Antibody Fv variants against a Clostridia DUF559 domain-containing protein

This site on the DUF559 domain-containing protein from Clostridia posed a mixed chemical problem. Long, flexible arginines and lysines lay among nonpolar loop residues, so a binder had to cover greasy surface while accommodating the charges around it. Every structure and binding effect described here was predicted by computation, and none was measured.

Target sequence: MDEKKQYIHNKQLVSYAKKLRSQMTDEERKLWYCYLKEYPVRFIRQKVLFKYIADFYCPKAKLVIELDGSQHYEEKEMEYDKERTAFLNSKGIMVLRFTNSSIHNEFRNVCEYIEQTVNKRMENISYKAE

Starting Fv: VH: QVQLVQSGAEVKKPGSSVKVSCKASGGIFSEYGIHWVRQAPGQGLEWMGEIIVMYGETDYNQRFKGRVTITADESTSTAYMELSSLRSEDTAVYYCARTLHDEPYGAFDIWGQGTLVTVSS VL: DIVMTQTPLSLSVTPGQPASISCRSSQSERFPNFKQEVHWYLQKPGQSPQLLIYETSNRASGVPDRFSGSGSGTDFTLKISRVEAEDVGVYYCMQMEGNRFTFGQGTKLEIK

Computed backbone of the complex, before any changes:
């Protein structure tokens, strides 16, 4: 299938991801423009991953960052978030979630935690690559 | 196999604009990061900017100070680079190149054949 | 901004002899803990550049095993164990930092 069916789903999700980029929340804009955009290891906004759209994704670290209350799945229940995380974890992708409150009130700590997580993931990936 | 085929050579006057095309075949264009690199006669390679095709997201070398615009048309699998306010120093061969945005970061594994743009009075 | 400095800028080699090209990057001060990687390209006369080595030491598909890359920190090396006539051209190193891509100035390899 798999490649053709995945491509068809990706095309629909890519269209929706483009719309989400034009409609980023204030918290998503703050995290992106104040920190992630210029991070030395690339992050991508609204990344299509399999059947899901991630708020932010670092391919080299296989790290998803999600903000609580993101518009890209506001119509979904919390069970969708749990299933989504379990699926991504099964593909070797780590998921970090932050509340909108932490973006507003603890932004520096959020950035530090992201940096520590990326560094740790990069160390593990580099060690395995020999 | 994946190929990038560029538009033909152009001769332009100073102050005008040029738009070079880069058509992809043999892969899934929406997955590409398309980069533009130029090479003035007898000189080295200079990165100009990129587009992540899937999202239309661009980033530019600041040296060009907003004179470069990179776009992509998924319906035709074609990327474009437009350089405005041309100067004689912009005479160069312009290359497009790809990366996959989920794969080896920063390596350009497929290159177009190059497009000579000559800027002269 | 990263500056990539290649040495030598020109190299004349007898066929069958080894060659070595160095690439040194200026260090980024904002994110010193990230391991830098370098990519190597060959531009043969009259051709587009082609990828030789990616992520410091990995040969691209179809690249002969006489090409090898190594290095860490700010110092990187491309080696050709036995130079052949088809290896003539200009070699470029490149790296990425903060969504920016920077090439070295190039090393021209010629056959004696």

HC and LC mark the binder's heavy and light chains, numbered sequentially rather than by an antibody scheme. Each variant was made from, and compared with, the baseline, meaning the best design up to that point.

The first variant combined E to Y at HC position 57 with F to L at LC position 34, and was predicted to bind far more weakly than the baseline. HC E57, in CDR-H2, had formed a salt bridge with target R45, while LC F34, in CDR-L1, had rested on target loop residues P40 and V41. The variant could not be placed reliably, so the lost charge and the smaller nonpolar surface were both only possible causes. It was discarded.

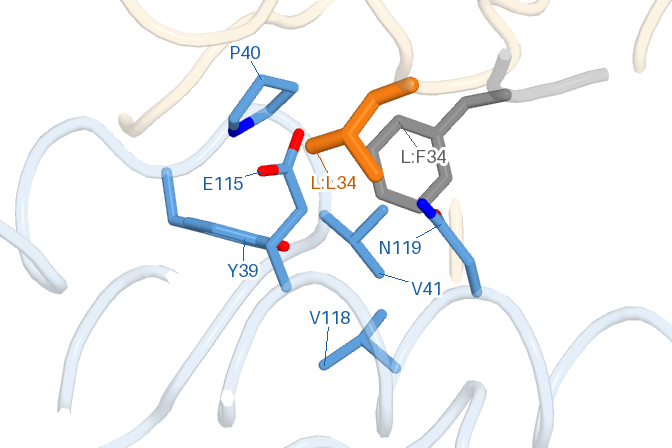
F to L at LC position 34, with the old side chain gray, the new one orange, and target residues including Y39, P40 and V41 blue. In every panel, a dashed line is a polar contact in that particular model; the discussion ignores those that don't recur across predictions.

The binder was next changed by M to F at HC position 54, and predicted binding was impaired. This CDR-H2 methionine had lain against V14 on a target helix. No dependable pose emerged, but a rigid ring may have fitted less well than a flexible chain. Methionine stayed.

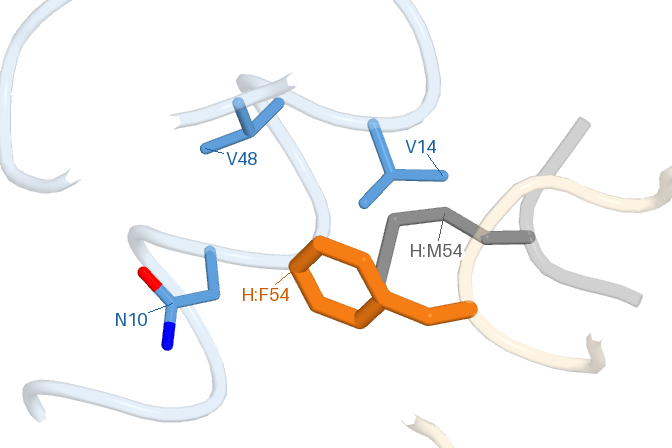
M to F at HC position 54, near target N10, V14 and V48.

On its own, Y to F at HC position 55 appeared to disfavor modelled binding strongly. The tyrosine had contacted target R21, I44 and K47 and hydrogen bonded to the backbone of target V48. Phenylalanine lacks only the hydroxyl, which suggested that this bond mattered, although the variant's geometry was uncertain. Tyrosine was retained.

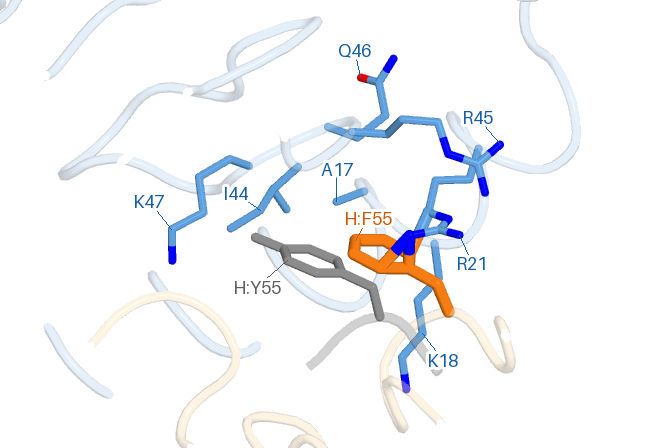
Y to F at HC position 55, among target R21, I44 and K47.

Predicted affinity after I to L at HC position 28 was reduced, and the mutation was dropped. The CDR-H1 isoleucine had only grazed target Y7, and the variant had no trustworthy pose, so the contacts did not explain the loss.

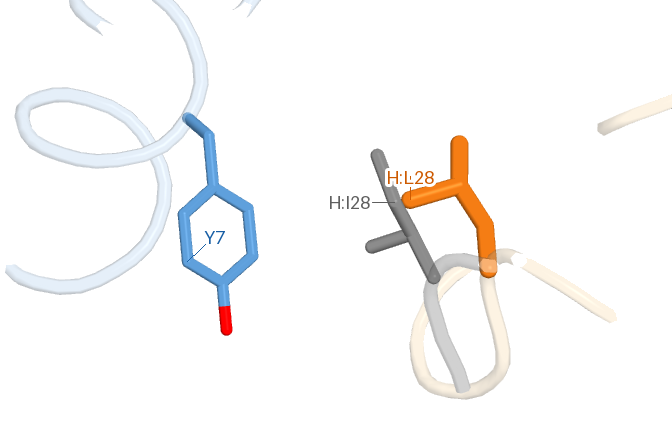
I to L at HC position 28, laid onto the earlier design's pose beside target Y7.

Against the baseline, F to L at LC position 34 alone gave weaker computed binding and was rejected. Its placement was unresolved, but leucine plausibly covered target P40 and V41 less fully than the ring had. The loss was smaller than in the first variant, implying that replacing HC E57 had added to the damage there.

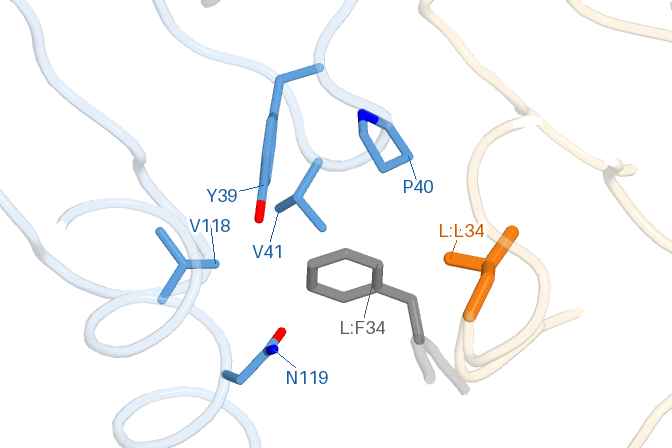
F to L at LC position 34, overlaid on the earlier design's pose near target P40 and V41.

Changing Y to W at HC position 55 impaired predicted binding, and the baseline stood. New contacts could not be assigned. Tryptophan cost less than phenylalanine, perhaps because it can still donate a hydrogen bond, but neither ring could offer tyrosine's hydroxyl to the backbone of target V48.

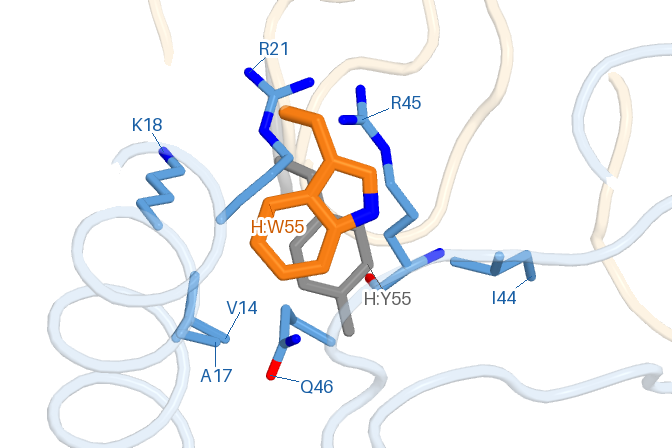
Y to W at HC position 55, with target A17, R21 and I44.

Taken alone, D to Y at HC position 102 was predicted to disfavor binding. It removed the CDR-H3 carboxylate that had paired with K47 on a target strand. The variant settled into no convincing pose, and a bulky neutral ring presumably could not replace that salt bridge. Aspartate remained.

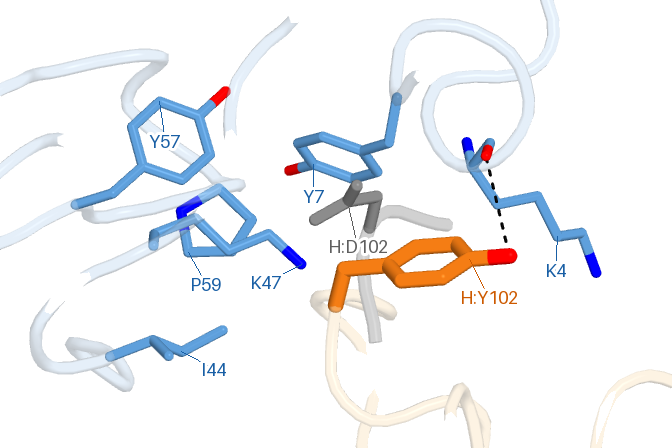
D to Y at HC position 102, near target K47, Y57 and P59.

After S to F at HC position 30 and F to Q at LC position 34, computed affinity fell sharply, and neither was kept. HC S30 had merely brushed target Y7, whereas LC F34 had covered target P40 and V41. Polar glutamine probably suited that patch poorly, but without a reliable structure or separate variants, the loss could not be apportioned.

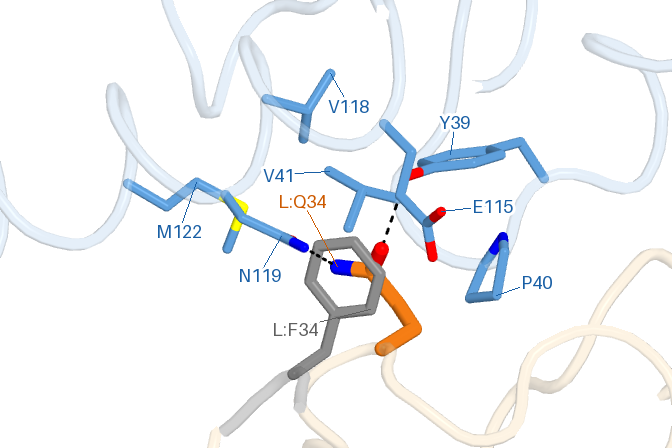
F to Q at LC position 34, with target P40, V41 and M122.

H to I at HC position 101 gave stronger predicted binding than the baseline and was carried forward. The CDR-H3 histidine had leaned on target I44 and hydrogen bonded to target K47. Isoleucine only skimmed target I44, K47 and P59, and HC Y105 lost its packing against target K60, so the contacts did not account for the gain. One possibility was that a nonpolar side chain was cheaper to remove from water.

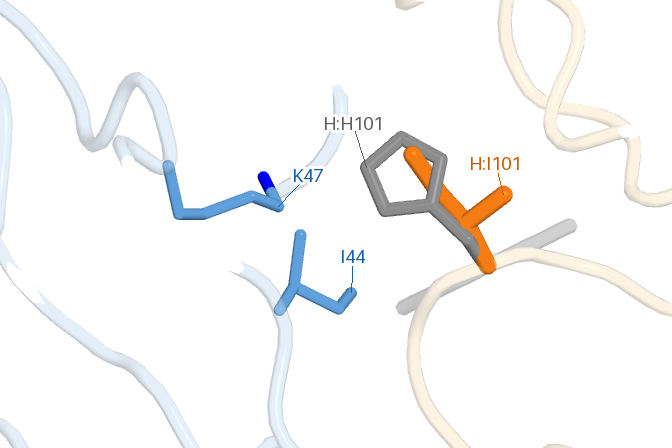
H to I at HC position 101, beside target I44 and K47.

The binder was then changed by G to E at HC position 106 and M to F at LC position 96. A large enhancement in modelled binding followed, and both entered the baseline. Where glycine had made no stable contact, HC E106 lay against target R42 and formed a salt bridge with it. In CDR-L3, methionine had contacted target R42, while phenylalanine also reached target P40 and V41. HC I101 now packed against target I44 as well. Either charge pairing or broader loop coverage could have been responsible.

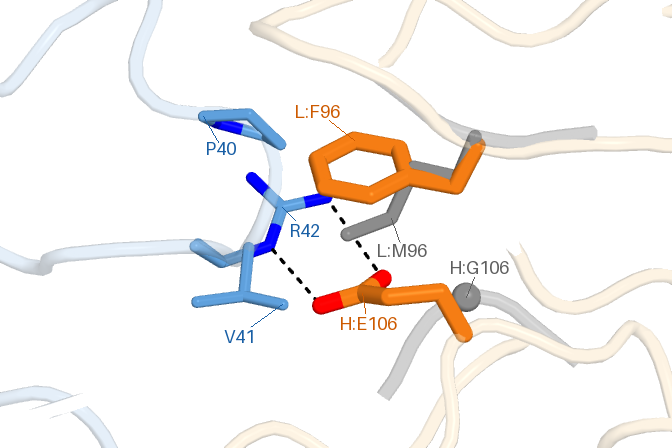
M to F at LC position 96 and G to E at HC position 106, around target P40, V41 and R42.

Together, F to L at LC position 31 and F to L at LC position 34 appeared to disfavor computed binding heavily. LC F31 had spanned target Y35, E38, Y39 and P40, and LC F34 had covered target P40, V41 and M122. The variant's pose was unclear, but broad aromatic faces seemed to suit this surface better than branched chains. Both rings stayed, though LC F31 was never tested separately.

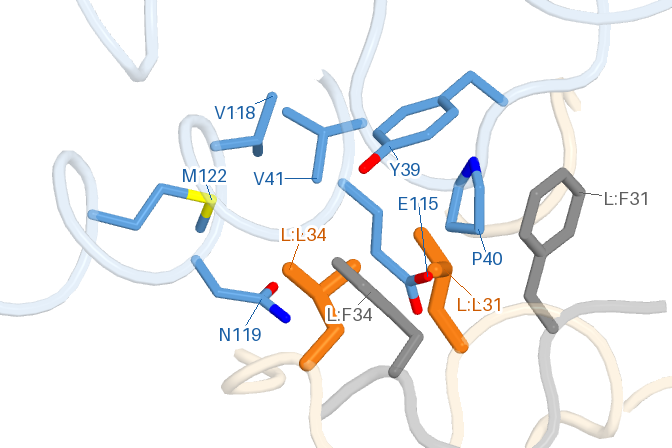
F to L at LC positions 31 and 34, near target Y39, P40, V41 and M122.

Predicted affinity after E to A at HC position 106 was essentially unchanged, so the baseline kept glutamate. Alanine gave up the contact with target R42. HC Y55 also lost its packing against target I44, and LC R30 its salt bridge with target E38. That these losses cost so little pointed to LC F96 as the likelier source of the earlier gain.

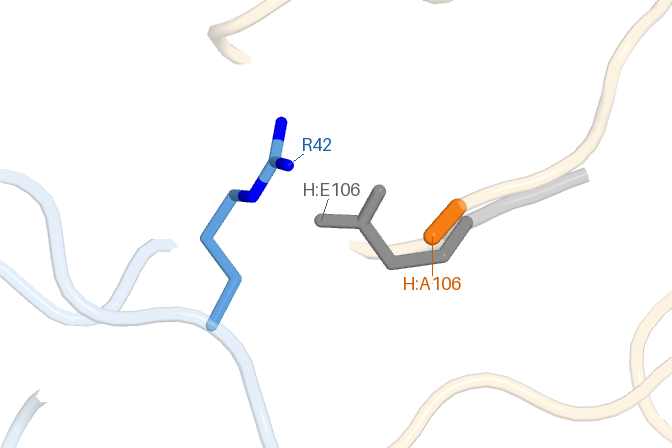
E to A at HC position 106, beside target R42.

Compared with the baseline, G to A at LC position 98 was modelled as weaker and was set aside. Glycine had lightly touched target residues K37 through P40, while alanine pressed against target E38. The added contact did not explain the decline, though the methyl group may have crowded the interface or strained CDR-L3.

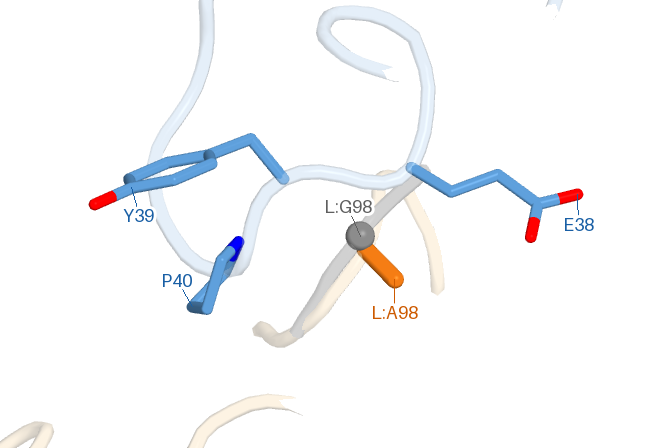
G to A at LC position 98, with target E38, Y39 and P40.

Mutating N to D at LC position 99 greatly impaired predicted binding, so asparagine stayed. A glancing contact with target K37 became a salt bridge, while HC I101 lost its packing against target I44. The new ion pair may not have repaid the cost of placing a negative charge near target E38.

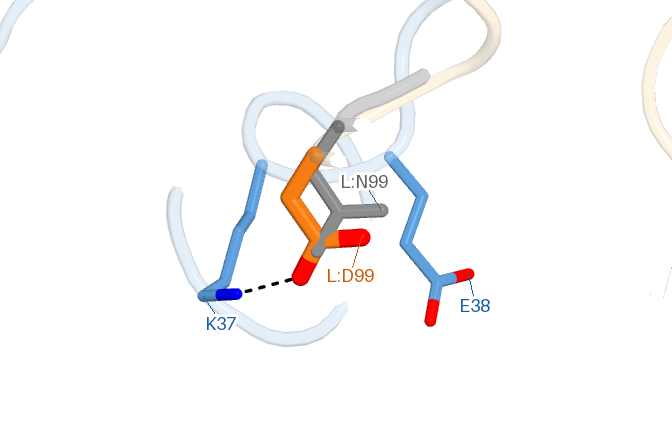
N to D at LC position 99, near target K37 and E38.

By itself, E to H at HC position 106 appeared roughly neutral for computed binding and was not adopted. Histidine still lay against target R42, without the salt bridge, and the same HC Y55 and LC R30 contacts lapsed as with alanine. Again, a negative charge here seemed dispensable.

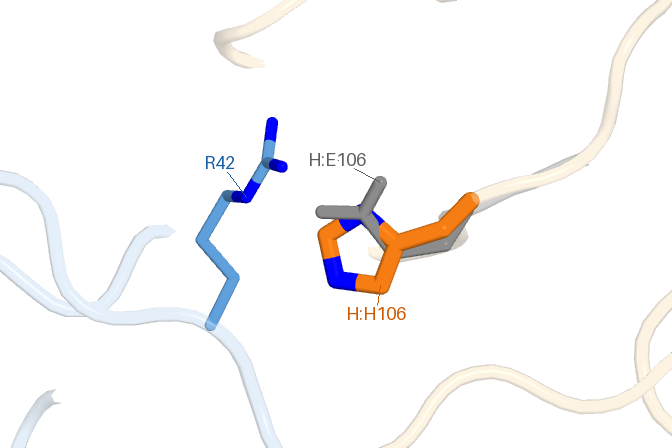
E to H at HC position 106, beside target R42.

Expected affinity after E to F at LC position 97 improved, and the mutation was kept. Both side chains rested on target P40, but with phenylalanine the neighboring LC G98 gained a backbone-to-backbone hydrogen bond with that proline. An aromatic face probably matched the proline ring better than a carboxylate and helped seat CDR-L3.

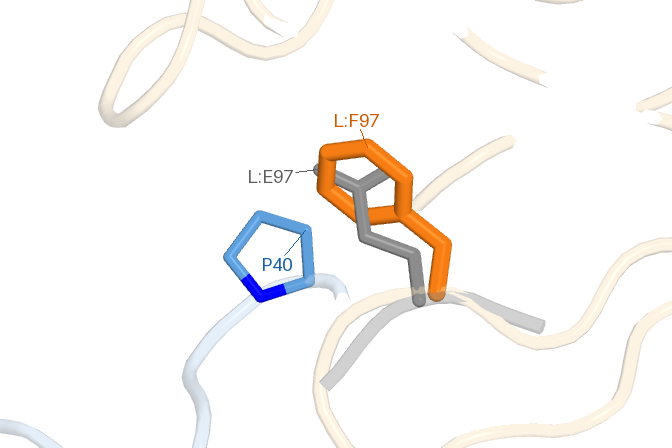
E to F at LC position 97, against target P40.

This variant was the best overall. It carried HC I101, HC E106, LC F96 and LC F97, and was predicted to bind far better than the start, with a confidently modelled interface.

Final Fv: VH: QVQLVQSGAEVKKPGSSVKVSCKASGGIFSEYGIHWVRQAPGQGLEWMGEIIVMYGETDYNQRFKGRVTITADESTSTAYMELSSLRSEDTAVYYCARTLIDEPYEAFDIWGQGTLVTVSS VL: DIVMTQTPLSLSVTPGQPASISCRSSQSERFPNFKQEVHWYLQKPGQSPQLLIYETSNRASGVPDRFSGSGSGTDFTLKISRVEAEDVGVYYCMQFFGNRFTFGQGTKLEIK

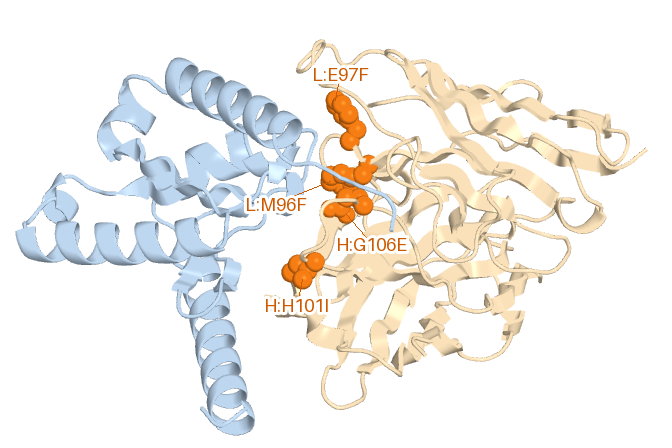
The whole final complex, with the target pale blue, the binder pale orange, and side chains that differ from the start as orange spheres.

The predictions favored aromatic cover around the target loop from Y39 to R42, supplied by LC F34, LC F97 and probably LC F31 and F96, with glycine at LC position 98. They also favored flexible methionine at HC position 54, tyrosine with its hydroxyl at HC position 55, and isoleucine over histidine at HC position 101. Acidic side chains were preferred at HC position 102, facing target K47, and probably at HC position 57, facing target R21 and R45. HC E50 paired with target R42 but was never varied, while HC position 106 tolerated glutamate, alanine or histidine. The changes to avoid were shrinking the CDR-L1 rings, swapping HC I28 for leucine, and placing aspartate at LC position 99, where a new salt bridge came with much weaker predicted binding.